# Nanobody mutations against a Bacillales replication-relaxation protein

The target is a replication-relaxation protein from Bacillales, possibly a single domain of it. The site combines strands, loops and parts of helices, with aromatic side chains lying among charged ones.

Target sequence: MRSKISRMERQEQILLSLERFNFLTRSHIQRLHRLGGDRNAQKVLRQMEAYLHSFREGYDTVYYLNKSGREMIGAKKQVKRTLQTTHNLMRVDFFFHMGCPPHWFNERKVEIGGKVCVIPDALFFKDKQYNFLEVDNRQTMAENKAKVHKYRKMFESGVFQNDKNFGYFPTLHIVTVNKSRMKRFREICDGLPFQVYLIDEIK

Starting nanobody: EVQLVESGGGLVQAGGSLRLFCAASGFDISSYEMAWLRQAPGKRREWVALILGNVVIDYADSVKDRFTISRDNAKNTVSLQMNSLKPEDTAIYFCARIDPGGNILWGQGTQVTVSS

In silico complex, binder last:
Amino acid sequence: MRSKISRMERQEQILLSLERFNFLTRSHIQRLHRLGGDRNAQKVLRQMEAYLHSFREGYDTVYYLNKSGREMIGAKKQVKRTLQTTHNLMRVDFFFHMGCPPHWFNERKVEIGGKVCVIPDALFFKDKQYNFLEVDNRQTMAENKAKVHKYRKMFESGVFQNDKNFGYFPTLHIVTVNKSRMKRFREICDGLPFQVYLIDEIK
Amino acid sequence: EVQLVESGGGLVQAGGSLRLFCAASGFDISSYEMAWLRQAPGKRREWVALILGNVVIDYADSVKDRFTISRDNAKNTVSLQMNSLKPEDTAIYFCARIDPGGNILWGQGTQVTVSS
Repeated sequence: MRSKISRMERQEQILLSLERFNFLTRSHIQRLHRLGGDRNAQKVLRQMEAYLHSFREGYDTVYYLNKSGREMIGAKKQVKRTLQTTHNLMRVDFFFHMGCPPHWFNERKVEIGGKVCVIPDALFFKDKQYNFLEVDNRQTMAENKAKVHKYRKMFESGVFQNDKNFGYFPTLHIVTVNKSRMKRFREICDGLPFQVYLIDEIK
Repeated sequence: EVQLVESGGGLVQAGGSLRLFCAASGFDISSYEMAWLRQAPGKRREWVALILGNVVIDYADSVKDRFTISRDNAKNTVSLQMNSLKPEDTAIYFCARIDPGGNILWGQGTQVTVSS
């Protein structure tokens, strides 16, 4: 049973979610941790500023852990603002779109015969099945086609369909940035269990 | 009754090896995601290794290439082979069952101490 949460416990929960997702906006943190209105979310994050790096992106603020924040929770991975920041935020937007499934793993390796075949942006459980996520922000369509080919090889091998824990091939969810890419993904994913989403429609 | 019981912990010198076992009762491990986690003194519990089916096996970066998770469905056990142990690996090691809804069944843990 949940008791009344202390300021320190709330801060630790927020820091842990930042370790999990690398980057979160104020809006993401506000929703994920149920911080009420904008003023309270801003107040909570101001009280934590000693643990956080931040920068503006559009009308929102993006947060990630600084050294003190990592030390507070014993996190080892250092996150830096890079070209991958938008990719990470798109993944978080999809996580919310799926209803924040509790069984969600970022970048879990999928192996066949002891070799890594793919590293999905996420593996998650929803609607009584496992699912894959691939986020496309800046990849070439040739790179995207090569990645889908790896999923197709796994599908054709039957490795998931024949596994006791599965019995089906997980649905490949693809989040992309425009309708032209969405159309292209529908063509290259034909015959797979897949869904394609526009980031602007799921945010 | 449904439970997990860890064993195989102990004291070992740096560079040594240990093998941990997790005995499951009341359910079939082959039907679930199984994991090992650890908690060092003064630190939070952290993920070490997981196994889901024959296709999802993964490790924390800090233990990759040194630790191996495996399961024995006939004995209904999960094991963790730990090689090239370091003082930083000192912790209580917990076995966990993770159902698809995200609920976690924990064992009581087994202590591993690595001396330099």

Residues are numbered sequentially along each chain, without an antibody numbering scheme. All structures and binding outcomes here are computer predictions, not measurements.

The nanobody engages the site through its three binding loops, CDR1, CDR2 and CDR3, and some framework residues. Mutations are always in the nanobody, and each candidate is compared with the baseline, the best design so far.

## Leu52Phe

Leu52Phe is predicted to impair binding severely. In CDR2, the leucine nestles against the target's Tyr130, Asn165 and Phe166, whereas the phenylalanine candidate has no reliable modelled pose. A rigid ring may fit this space poorly, despite its aromatic neighbours.

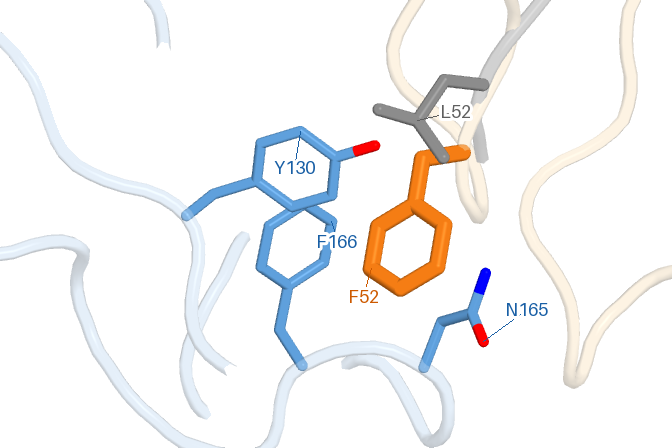
Leu52Phe beside target Tyr130, Asn165 and Phe166, with the old side chain gray, the new one orange and target residues blue. Each close-up shows one of several predicted models, with close polar atoms joined by dashes; some don't hold up in repeat predictions, and the text doesn't count them.

## Val56Ile + Gly101Glu

This pair is predicted to improve binding and becomes the baseline. In CDR2, Val56 rests on the target's Leu123, while the longer isoleucine lies against target Arg108 and Val110. Position 101 in CDR3 grazes target Pro102, and as glutamate also brushes Phe125. Better hydrophobic packing at 56 is plausible, but neither mutation is tested alone.

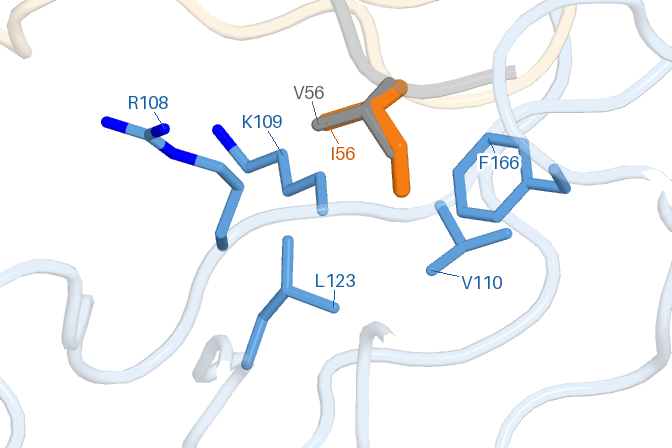
Val56Ile with target Arg108, Lys109, Val110, Leu123 and Phe166.

## Asp99Ser

Predicted binding is essentially unchanged by Asp99Ser, so aspartate stays. This CDR3 position goes from slight contact with the target's His103 to a backbone hydrogen bond with it. Nanobody Pro100 also gains a bond to His103, and Arg71 to target Asn165. Extra hydrogen bonds need not bring a net benefit.

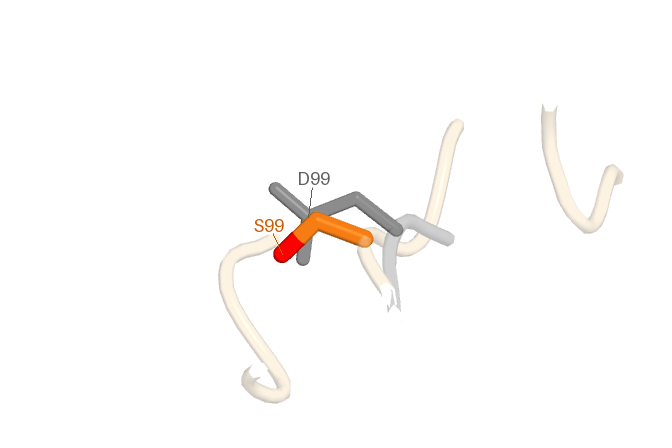
Asp99Ser, with no target residue near enough to be drawn.

## Ile98Leu

Ile98Leu makes little difference to predicted binding and is not kept. Both isomers only skim the target's His103, although neighbouring Asp99 in CDR3 gains a backbone hydrogen bond to it. With so little contact, branching probably matters little here.

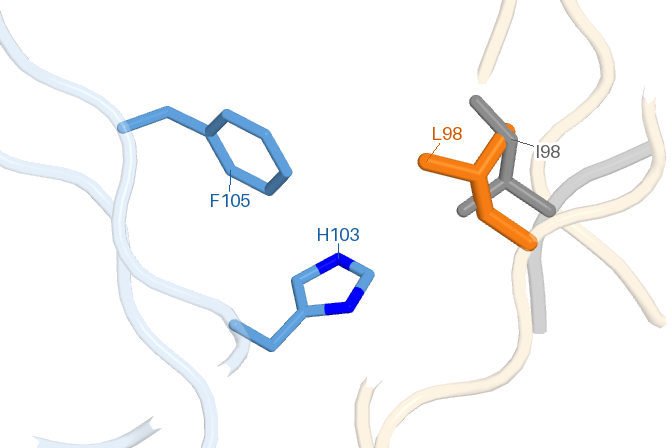
Ile98Leu near target His103 and Phe105.

## Val55Thr

With Val55Thr, predicted binding holds level, and valine remains. Threonine preserves this CDR2 position's backbone hydrogen bond with the target's Glu111 and its packing against Val159 and Phe160, but loses Phe166. Its similar shape may make up for the added polarity.

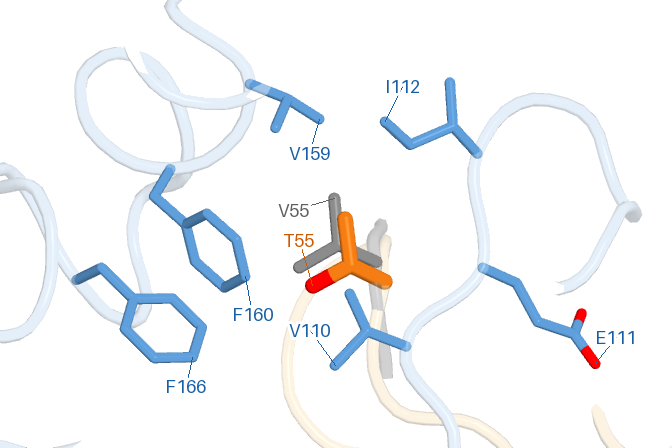
Val55Thr among target Val110, Glu111, Ile112, Val159, Phe160 and Phe166.

## Ser31Asn + Asn54Lys

Together these leave predicted binding about where it was, and neither is retained. In CDR1, Ser31 has a backbone hydrogen bond to the target's Asn165, while asparagine only brushes Lys164 and Asn165. In CDR2, Lys54 keeps the backbone bond to target Asp163 but forms no salt bridge, despite the opposite charges.

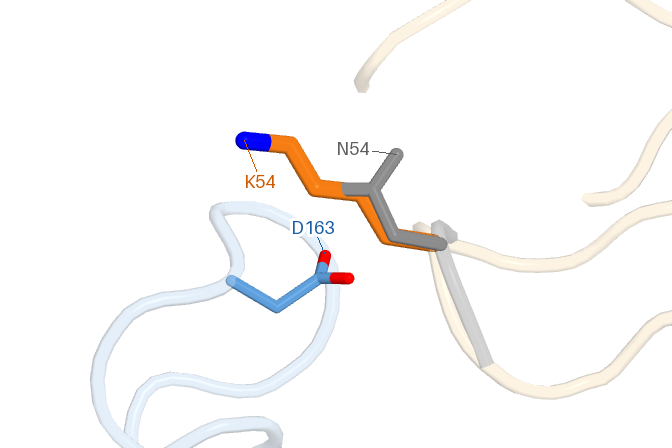
Asn54Lys next to target Asp163.

## Pro100Asp

Pro100Asp is predicted to impair binding, and the baseline stands. Both residues lie against the target's Phe125 from CDR3, and nanobody Ile56 gains contact with target Phe160. A carboxylate is probably a poor partner for the nonpolar Phe125 ring, since shedding its water costs energy.

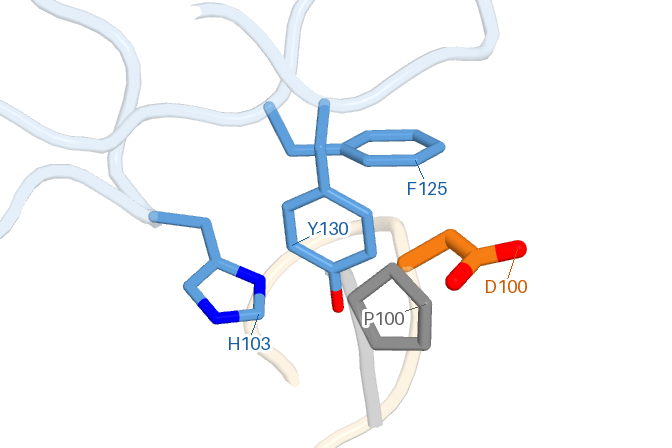
Pro100Asp with target His103, Phe125 and Tyr130.

## Tyr59Arg

The model predicts improved binding for Tyr59Arg, which joins the baseline. The CDR2 tyrosine has no lasting target contact, whereas arginine forms a salt bridge with the target's Glu111. Nanobody Lys64 also no longer sits close to the like-charged target Lys109. Both changes suggest a better electrostatic match.

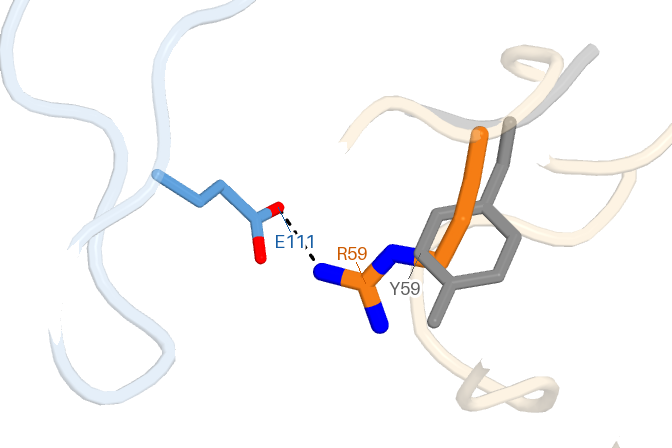
Tyr59Arg and target Glu111.

## Ile57Asp

Predicted binding is sharply impaired by Ile57Asp, which is discarded. The CDR2 isoleucine only lightly touches the target's Lys109 and Glu111, yet with aspartate the complex cannot be modelled with confidence. The acid may repel Glu111, or isoleucine may be needed to support the local backbone shape.

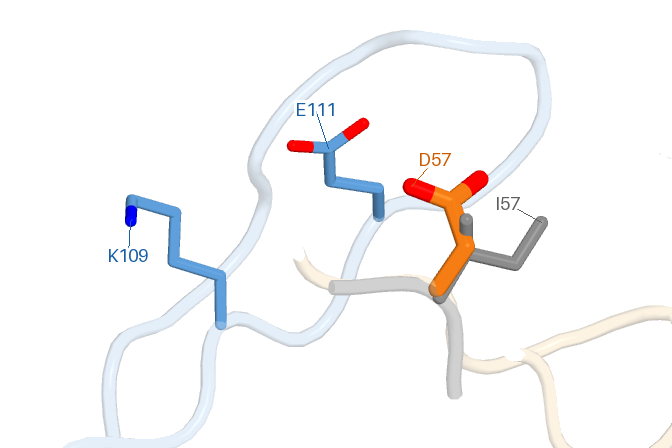
Ile57Asp near target Lys109 and Glu111.

## Val55His

Val55His has no clear effect on predicted binding and is left out. Histidine keeps valine's contacts with the target's Val159 and Phe160, exchanges Phe166 for Ile112, and hydrogen-bonds to the Glu111 backbone. Nanobody Asn54 also settles against target Asp163. As with threonine, the position appears tolerant of polarity.

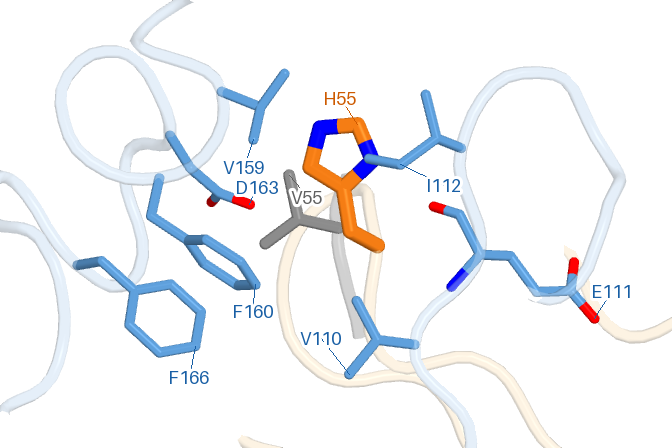
Val55His with target Val110, Glu111, Ile112, Val159, Phe160, Asp163 and Phe166.

## Gly53Arg

Gly53Arg is predicted to impair binding greatly, so glycine stays. Its backbone hydrogen-bonds to the target's Asn165, while the arginine candidate yields no dependable pose. Glycine permits close approach and unusual backbone angles, either of which this part of CDR2 may require.

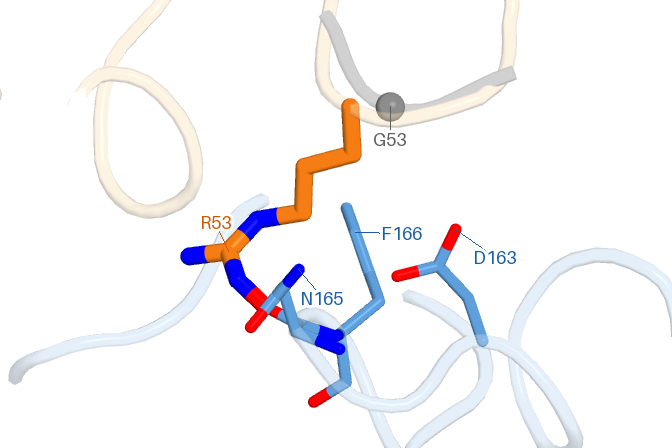
Gly53Arg beside target Asp163, Asn165 and Phe166.

## Ser31Asp + Tyr32Arg

Predicted binding stays much the same with this CDR1 pair, which is not carried forward. Ser31 makes only glancing contact with the target's Lys164 and Asn165, whereas aspartate forms a salt bridge with Lys164. However, nanobody Asp28 loses its own bridge to that lysine, so one acid seems merely to replace another. Position 32 grazes target Asn165 either way.

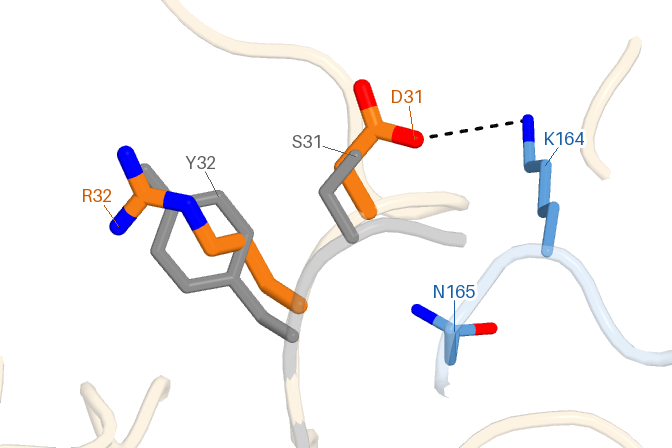
Ser31Asp + Tyr32Arg near target Lys164 and Asn165.

## Ile57Glu + Asp58Glu

These CDR2 mutations bring a large predicted impairment of binding and are dropped. No trustworthy pose emerges. In the baseline, Asp58 lies against the target's Arg108 and Lys109, with both a salt bridge and a hydrogen bond to Lys109, and a longer acid could upset that geometry. The result also echoes Ile57Asp, so Glu57 alone might account for it.

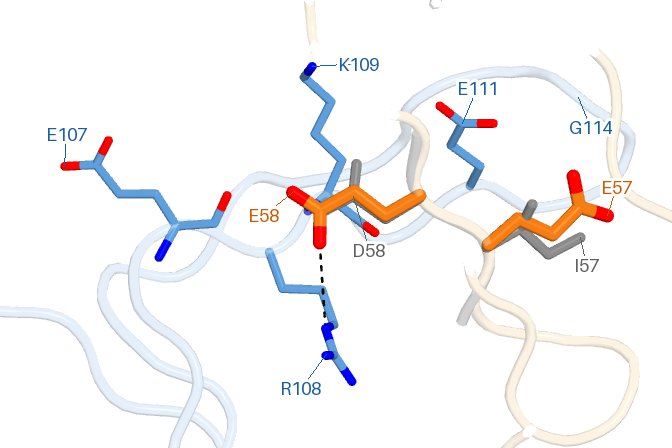
Ile57Glu + Asp58Glu with target Glu107, Arg108, Lys109, Glu111 and Gly114.

## Pro100Leu

Pro100Leu is predicted to impair binding markedly and is set aside. Leucine still meets the target's Phe125, but contacts shift elsewhere. Nanobody Glu33 trades a salt bridge with target Arg108 for a hydrogen bond to Tyr130, Leu50 moves from target Arg108 to Phe105, and Leu52 loses target Asn165. Leucine's shape may disturb how the whole nanobody sits.

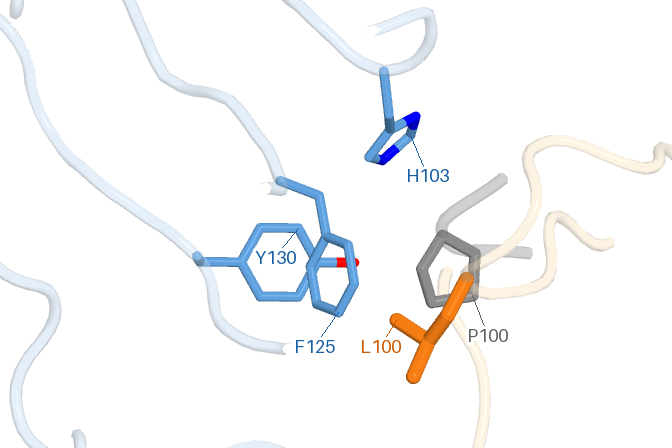
Pro100Leu with target His103, Phe125 and Tyr130.

## Gly102Asn

Predicted binding improves with Gly102Asn, making it the new baseline. The CDR3 glycine scarcely reaches the target's His103, while asparagine hydrogen-bonds to it and rests against target Pro102. A small polar side chain seems to fill unused space here.

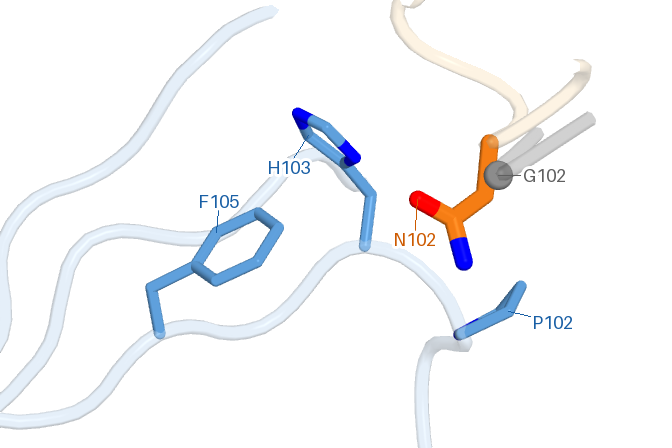
Gly102Asn beside target Pro102, His103 and Phe105.

## Ser31Pro + Leu52Tyr

This combination is predicted to impair binding and is not adopted. Pro31 retains the backbone hydrogen bond to the target's Asn165. Tyr52 keeps leucine's packing partners and adds a bond to the Asn165 backbone. However, nanobody Asp28 and Ser30 lose their bonds to target Lys164, and Glu33 again swaps target Arg108 for Tyr130. Either mutation could be responsible, though Leu52Phe also suggests that rings suit position 52 poorly.

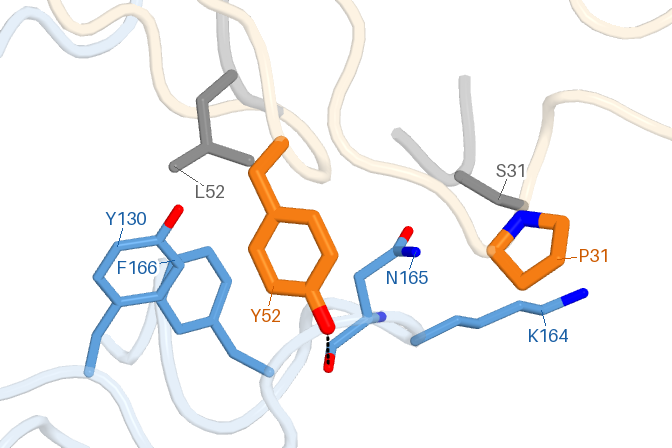
Ser31Pro + Leu52Tyr with target Tyr130, Lys164, Asn165 and Phe166.

## Pro100Val

Pro100Val is predicted to improve binding and enters the baseline. Valine maintains the contact with the target's Phe125. Elsewhere, nanobody Asp58 gains packing against target Arg108, Asp61 forms a salt bridge with target Lys109, and Arg38 no longer lies near the like-charged target Lys76, although Asn102 loses its bond to target His103. Valine branches next to the backbone, which may preserve some of proline's restraint in a way leucine and aspartate cannot.

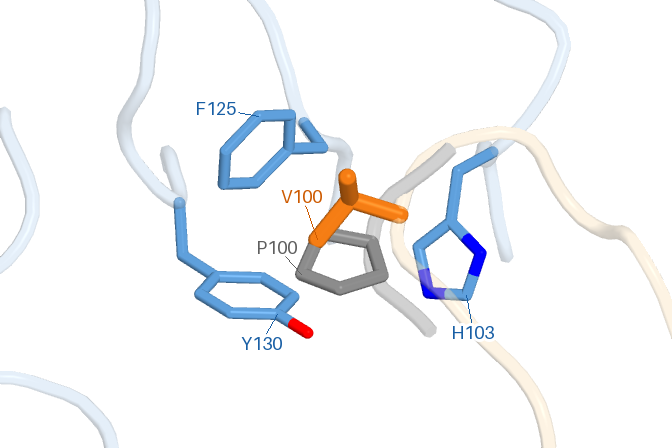
Pro100Val with target His103, Phe125 and Tyr130.

## Val100Ile

Val100Ile leaves predicted binding roughly unchanged, so valine is kept. Isoleucine also lies against the target's Phe125 and shares valine's branching. Since its isomer leucine fares so poorly, shape probably matters more than size here.

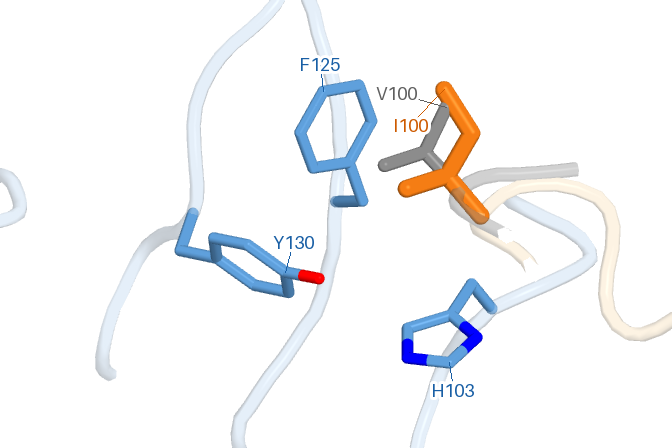
Val100Ile with target His103, Phe125 and Tyr130.

## What this target wants from a binder

The best design carries Val56Ile + Tyr59Arg + Pro100Val + Gly101Glu + Gly102Asn. Its interface is modelled with confidence, and its predicted binding is far better than that of the starting nanobody.

Final nanobody: EVQLVESGGGLVQAGGSLRLFCAASGFDISSYEMAWLRQAPGKRREWVALILGNVIIDRADSVKDRFTISRDNAKNTVSLQMNSLKPEDTAIYFCARIDVENNILWGQGTQVTVSS

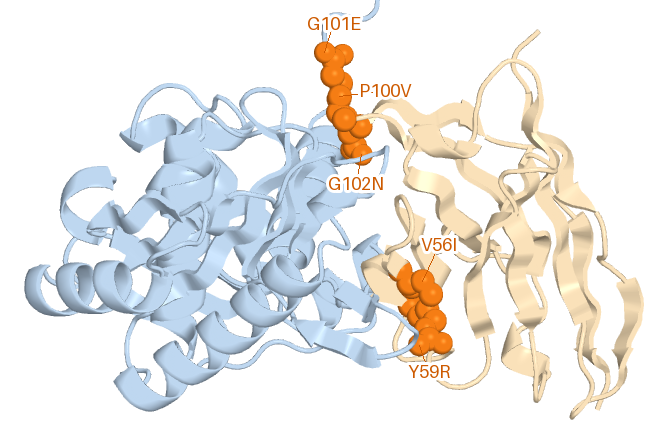
The whole final complex, with the target pale blue, the nanobody pale orange and side chains that differ from the start as orange spheres.

CDR2 carries much of the interface. The predictions favor leucine at 52 against the target's Tyr130, Asn165 and Phe166, and glycine at 53. Nanobody Ile56, Ile57 and Asp58 pair their backbones with the target's Lys109 to Glu111 stretch, and Arg59 supplies a positive partner for Glu111. Position 55 accepts valine, threonine or histidine.

In CDR3, the predictions favor valine or isoleucine at 100 against target Phe125, and asparagine at 102 against target Pro102. Around these contacts, nanobody Asp28, Arg44, Glu46 and Asp61 form modelled salt bridges with target Lys164, Glu19, Lys76 and Lys109, respectively, though none of these positions is mutated.

The predictions argue against aromatic rings at 52, arginine at 53, acids at 57, and leucine or aspartate at 100. They also give little reason to add a polar contact that merely displaces an existing one.